# Fitting a minibinder to a Kitasatospora integron gene cassette protein

This site on an integron gene cassette protein from Kitasatospora poses a mixed chemical problem. A strand offers backbone hydrogen bonds, while aromatic, aliphatic and charged side chains lie close together around it. A binder must make up for the water it displaces from the polar groups while fitting the shapes of the nonpolar ones.

Target sequence: MKLFIRALIIGDIDGEQVPEIAATSLDSFSHNPFVVFADGWEIEVGTTSDLRGDATWQPGIERSTYYLDCWPESELSWQEIYAALDKLRHGFEAAGTRLAWQLIDQLAE

Starting 63-residue minibinder: MTKREFAKQGIEHALKSSEFSEEEKEELRKKYKEIEENPNAKVDVAMESGGENGMSALYIRVQ

All structures here are computed, so every effect on binding is a prediction, not a measurement. Each mutation is made in the binder, using the best version so far, called the working design.

## Mutant 1

If p.Gly10Met were built, would it outdo the starting design at binding?

Result: Most likely yes, by prediction. Gly10, in the binder's first helix, only grazes target Tyr82. Met10 lies against target Trp78, Tyr82 and Trp101, and its flexible, nonpolar chain probably fills space among the rings. This becomes the working design.

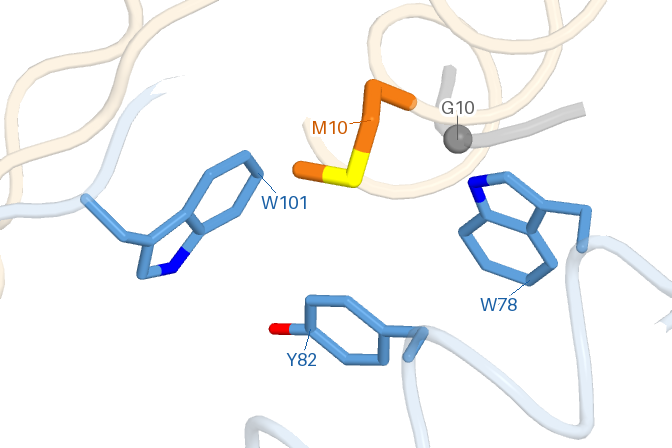
The p.Gly10Met site, with the old residue gray, the new one orange, and target Trp78, Tyr82 and Trp101 blue. Here and below, any dashes link polar atoms that lie close in one sampled model; the text follows the consensus of the predictions, so the two can differ.

## Mutant 2

Is p.Met10Glu likely to harm binding?

Result: Yes, harm is predicted. Glu10 hydrogen-bonds to target Tyr82 but gives up methionine's packing against the rings. A carboxylate is costly to strip of water, which may explain the poor trade. Met10 stays.

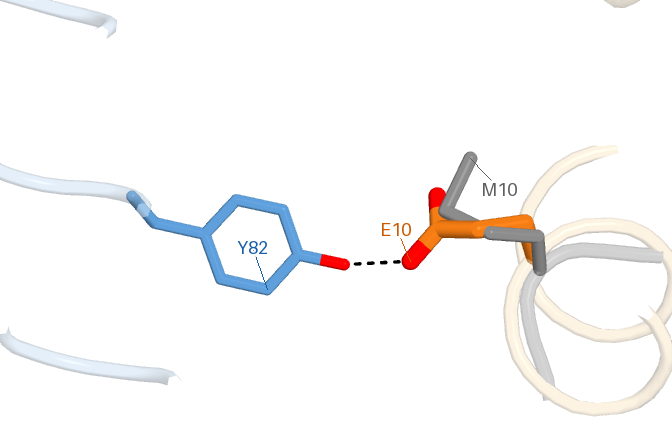
The p.Met10Glu site beside target Tyr82, with the old binder superimposed on the new pose.

## Mutant 3

How does p.Met10Tyr with p.Arg61His affect binding?

Result: Negatively, by a large predicted margin. The mutations replace Met10 among the target's rings and Arg61, which reaches target Trp57 from the binder's second strand. No reliable bound arrangement emerges, so contacts cannot assign blame. Neither is kept.

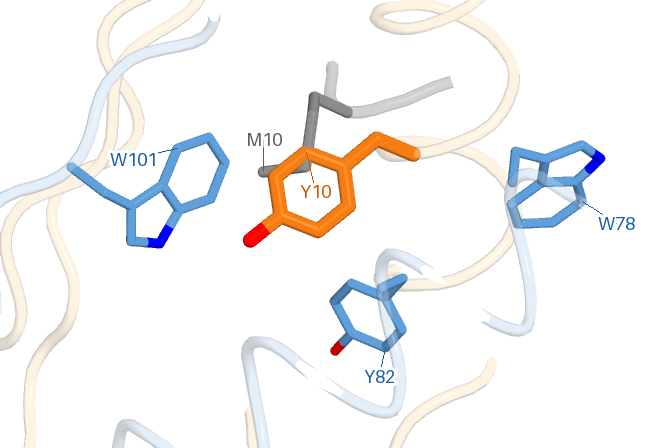
The p.Met10Tyr site with target Trp78, Tyr82 and Trp101.

## Mutant 4

Should the combination of p.Gln9Lys, p.Ser49Tyr and p.Met55Ile be considered a downgrade?

Result: Yes, a large computed downgrade. In the working design, Gln9 meets target Trp78, Ser49 meets target Arg89 and Leu99, and loop residue Met55 has no lasting target contact. The mutant's placement is too uncertain to reveal a cause, and it is dropped.

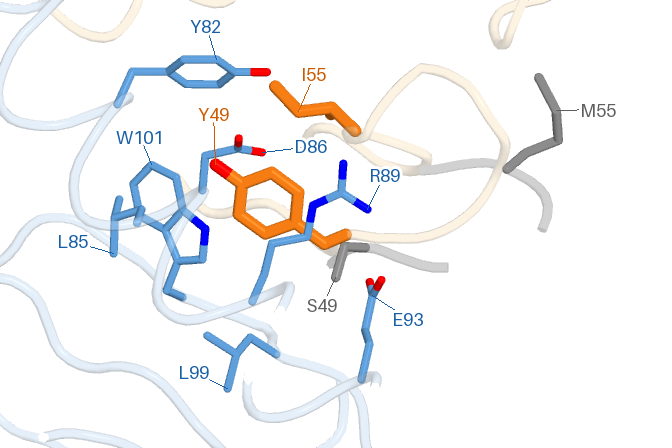
The p.Ser49Tyr and p.Met55Ile sites with target residues including Tyr82, Arg89 and Leu99.

## Mutant 5

What consequence does p.Met10Ala have for binding?

Result: Predicted binding weakens. Ala10 still touches target Trp78 but no longer reaches Tyr82 or Trp101, suggesting that this position needs length as well as nonpolar character. Met10 remains.

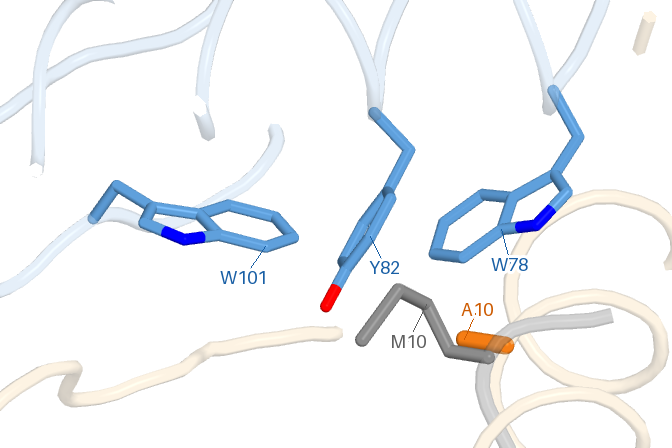
The p.Met10Ala site with target Trp78, Tyr82 and Trp101.

## Mutant 6

Does p.Ser49Tyr with p.Ala57Ile make a stronger binder than the working design?

Result: Yes, far stronger as modelled. On the binder's first strand, Tyr49 loses serine's side-chain hydrogen bond to target Leu99 but keeps the backbone pairing. Its packing extends beyond target Arg89 to Leu99 and Trp101, plausibly burying more nonpolar surface. Position 57, on the second strand, has no lasting target contact before or after, though it could help the fold. Credit cannot be divided, and both mutations carry forward.

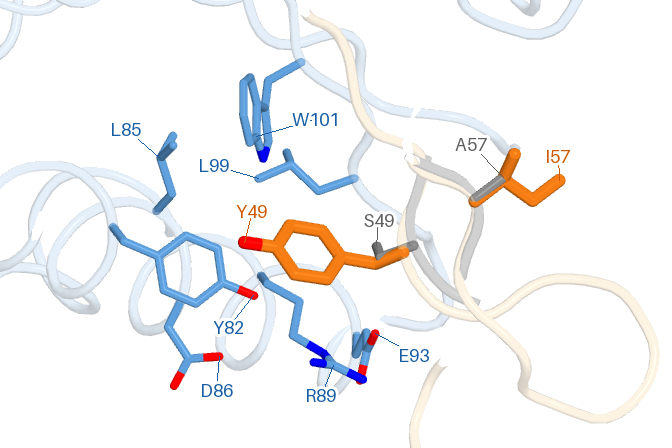
The p.Ser49Tyr and p.Ala57Ile sites with target residues including Arg89, Leu99 and Trp101.

## Mutant 7

Would p.Gln9Lys, once built, beat the working design?

Result: Probably not; they are predicted to be about even. Either side chain rests against target Trp78 from the first helix, and Gln9 stays. Since Lys9 and Tyr49 coexist here, mutant 4 may have suffered from having Ile55 or lacking Ile57.

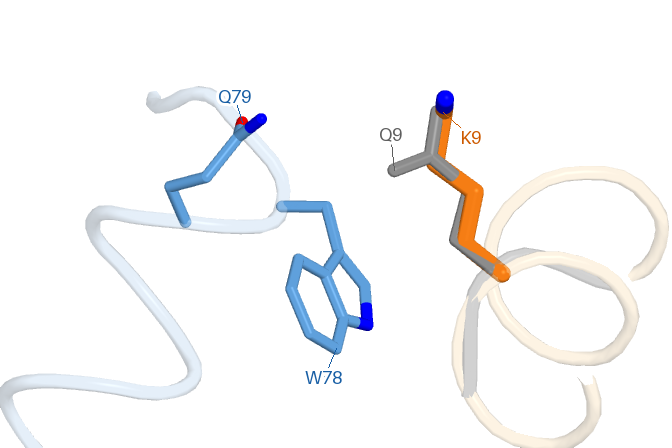
The p.Gln9Lys site with target Trp78 and Gln79.

## Mutant 8

Is p.Met10Leu with p.Tyr49Ser likely to be harmful?

Result: Yes, severe harm is expected. Branched Leu10 retains target Tyr82 but misses Trp78 and Trp101, while Ser49 gives up packing against target Leu99 and Trp101. Binder Glu19 also loses its salt bridge to target Arg89. Either mutation could contribute, and neither is kept.

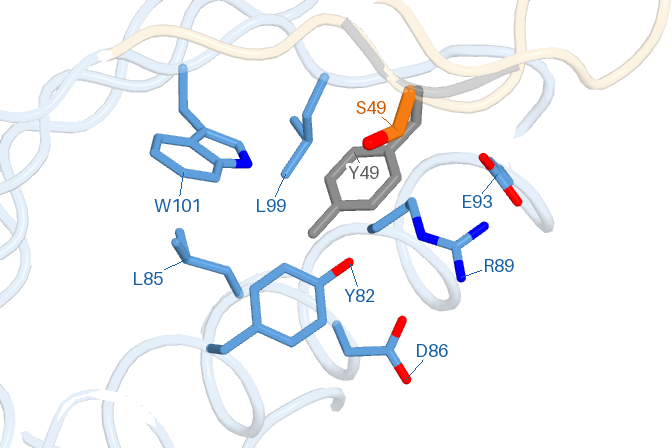
The p.Tyr49Ser site with target residues including Arg89, Leu99 and Trp101.

## Mutant 9

What, is the effect of p.Met47Gln with p.Gly51Ser?

Result: Neutral, as computed. On the first strand, Gln47 preserves methionine's packing and backbone pairing with target Trp101, touches target Tyr82, and adds hydrogen bonds to both. These may offset the cost of burying an amide. Binder loop position 51 only brushes target Arg98 either way. The working design is unchanged.

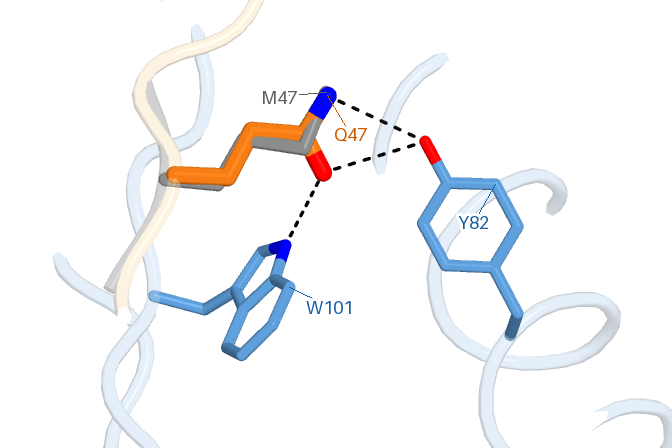
The p.Met47Gln site with target Tyr82 and Trp101.

## Mutant 10

Does p.Glu48Asn with p.Tyr49Pro count as a downgrade?

Result: Yes, a steep one is predicted. Asn48 hydrogen-bonds to target Gln58 but forfeits glutamate's salt bridges to target Arg63 and Arg98. Pro49 has no backbone NH to donate, and pairing with target Leu99 disappears as it settles against target Ile10, Arg98 and Ala100. Both losses may matter, and the mutant is discarded.

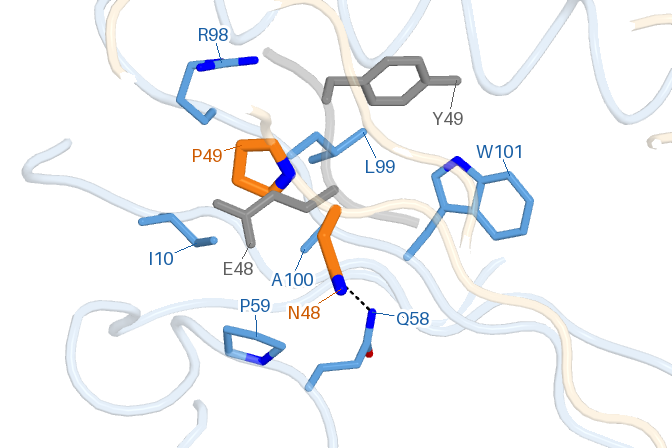
The p.Tyr49Pro and p.Glu48Asn sites with target residues including Ile10, Gln58, Arg98 and Ala100.

## Mutant 11

What do p.Gln9Lys, p.Glu24Gln and p.Tyr49Phe together do to binding?

Result: Modelled binding strengthens. Phe49 keeps tyrosine's contacts and adds target Tyr82 and Leu85, so shedding the hydroxyl may let the ring sit more snugly. Position 9 still meets target Trp78, and position 24, in the second helix, still makes no consistent target contact. The contacts point to Phe49, although its effect is not isolated. All three enter the working design.

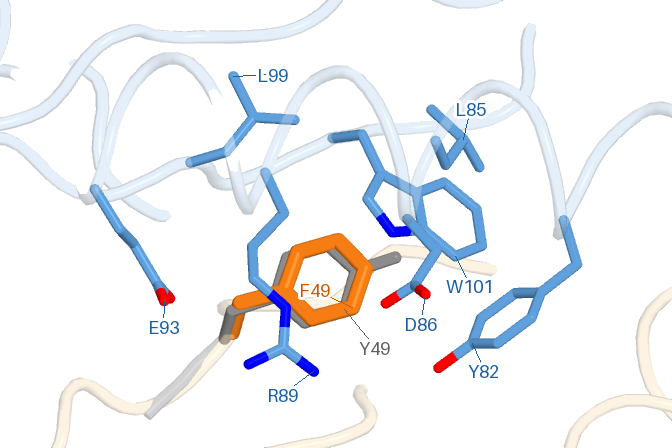
The p.Tyr49Phe site with target residues including Tyr82, Leu85 and Trp101.

## Mutant 12

Is the mutant carrying p.Met10Glu and p.Phe49Ser a stronger binder?

Result: No, it is predicted to be weaker. Glu10 trades packing among the rings for a hydrogen bond to target Trp101. Ser49 keeps the backbone bonds but packs only against target Arg89. Lost nonpolar contact at both positions is a plausible cause, and neither mutation is kept.

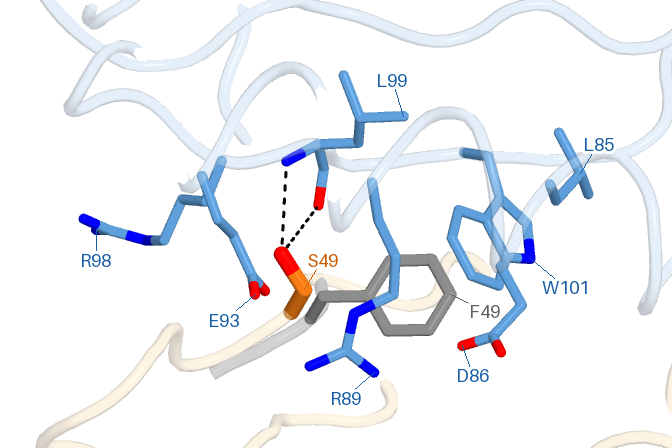
The p.Phe49Ser site with target residues including Arg89, Arg98 and Leu99.

## Mutant 13

If built, would p.Lys3Asn with p.Phe6Tyr surpass the working design?

Result: Probably not; it is expected to fall far short. In the first helix, Asn3 hydrogen-bonds to the backbone of target Leu103 but loses lysine's reach to target Leu3 and Asp105. Tyr6 keeps phenylalanine's contacts with target Trp78, Ile81, Trp101 and Leu103, yet brings a hydroxyl into nonpolar surroundings. Either could be costly, and both are dropped.

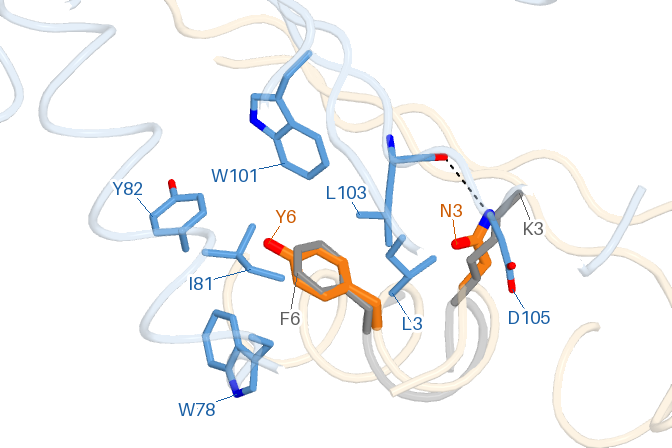
The p.Phe6Tyr and p.Lys3Asn sites with target residues including Leu3, Ile81 and Leu103.

## Mutant 14

Is p.Phe49Ser alone likely to hurt binding?

Result: Yes, computed binding suffers. Backbone bonds to target Arg98 and Leu99 survive, but packing against target Tyr82, Leu85, Leu99 and Trp101 goes. This single change suggests that the ring itself contributes. Phe49 stays.

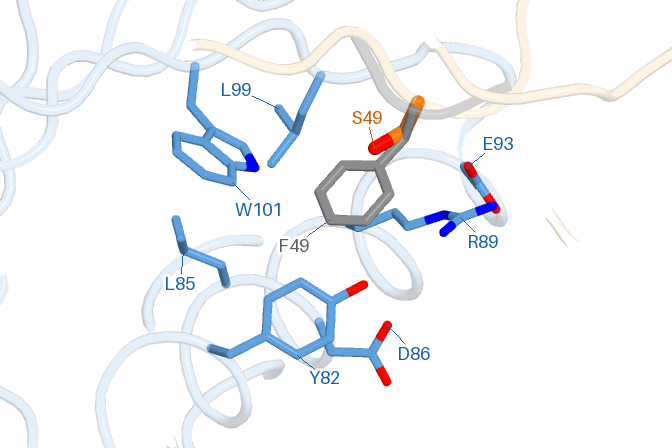
The p.Phe49Ser site with target residues including Tyr82, Leu85, Leu99 and Trp101.

## Mutant 15

What is the effect of combining p.Met10Arg, p.Met47Leu and p.Tyr59Trp?

Result: Negative, and strongly so in the prediction. Arg10 hydrogen-bonds to target Tyr82 but loses Trp78 and Trp101, and Leu47 loses target Tyr82. Trp59, on the second strand, meets target Trp57 and Pro59 as tyrosine does. Added charge and looser packing near the rings may be responsible, but the effects are entangled. None carries forward.

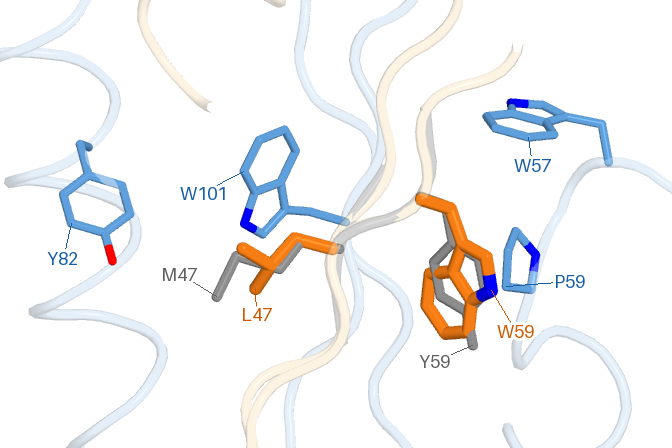
The p.Met47Leu and p.Tyr59Trp sites with target Trp57, Pro59, Tyr82 and Trp101.

## Mutant 16

Should p.Met47Ala be regarded as a step down?

Result: Yes, a large one as modelled. Ala47 still pairs with and touches target Trp101 but cannot reach target Tyr82, probably leaving a gap. New contacts from binder Gly51 and Met55 apparently do not compensate. Met47 remains.

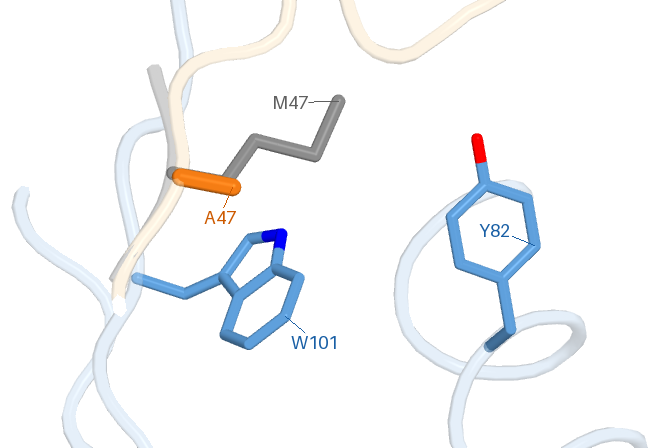
The p.Met47Ala site with target Tyr82 and Trp101.

## Mutant 17

What happens to binding with p.Ala46Leu?

Result: It is predicted to become much weaker. Ala46, on the first strand, fits against target Trp57, Pro59 and Gln102. Leu46 loses target Pro59, as does binder Tyr59, suggesting that the extra bulk pushes the surfaces apart. Ala46 stays.

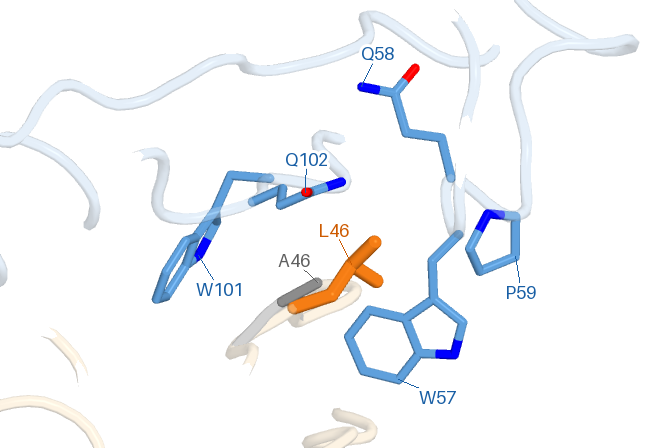
The p.Ala46Leu site with target residues including Trp57, Pro59 and Gln102.

## Mutant 18

Do p.Lys3Val, p.Phe49Asp and p.Tyr59Ser together give a stronger binder?

Result: No, a far weaker one is predicted. Asp49 forms salt bridges with target Arg63 and Arg98 but abandons phenylalanine's nonpolar neighbours and backbone bonds. Ser59 lets go of target Trp57 and Pro59, and Val3 loses target Leu3 while gaining Ile104. No single cause can be separated out, and the working design stands.

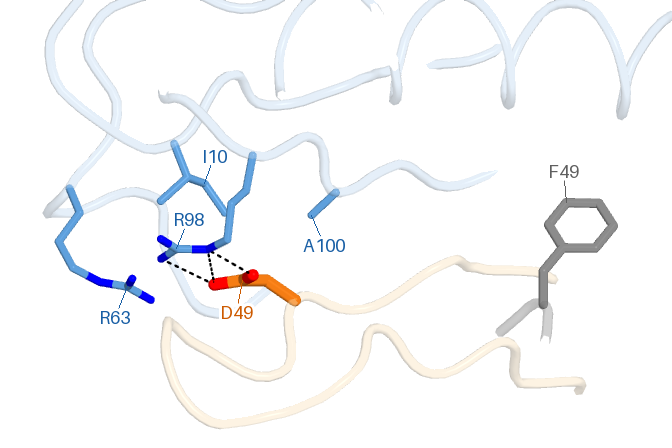
The p.Phe49Asp site with target Ile10, Arg63, Arg98 and Ala100, the old binder superimposed on the new pose.

## What does this target want from a binder?

The best design is mutant 11, predicted to bind far better than the start. It carries p.Gln9Lys, p.Gly10Met, p.Glu24Gln, p.Ser49Phe and p.Ala57Ile.

Final sequence: MTKREFAKKMIEHALKSSEFSEEQKEELRKKYKEIEENPNAKVDVAMEFGGENGMSILYIRVQ

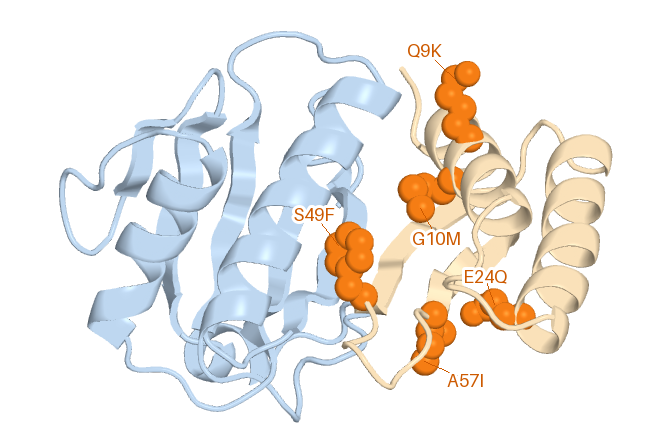
The final complex, with the target pale blue, the binder pale orange, and side chains that differ from the start as orange spheres.

The predictions favor strand pairing flanked by well-fitted nonpolar side chains. Binder Val45, Met47 and Phe49 pair through their backbones with target Leu103, Trp101 and Leu99. Binder position 10 does best with methionine reaching among the target's rings, and position 49 with an aromatic ring, phenylalanine in the best design. Position 47 appears to need length, with glutamine tolerated in one combination, whereas position 46 favors small alanine.

At the flanks, the predictions support keeping binder Lys3, Phe6, Tyr59 and the salt-bridging Glu48, although these are changed only in combinations. They disfavor short or charged residues at position 10, bulk at 46, truncation at 47 or 49, and mutants that disrupt the strand pairing. New hydrogen bonds or salt bridges do not appear to repay lost packing around target Trp78, Tyr82 and Trp101.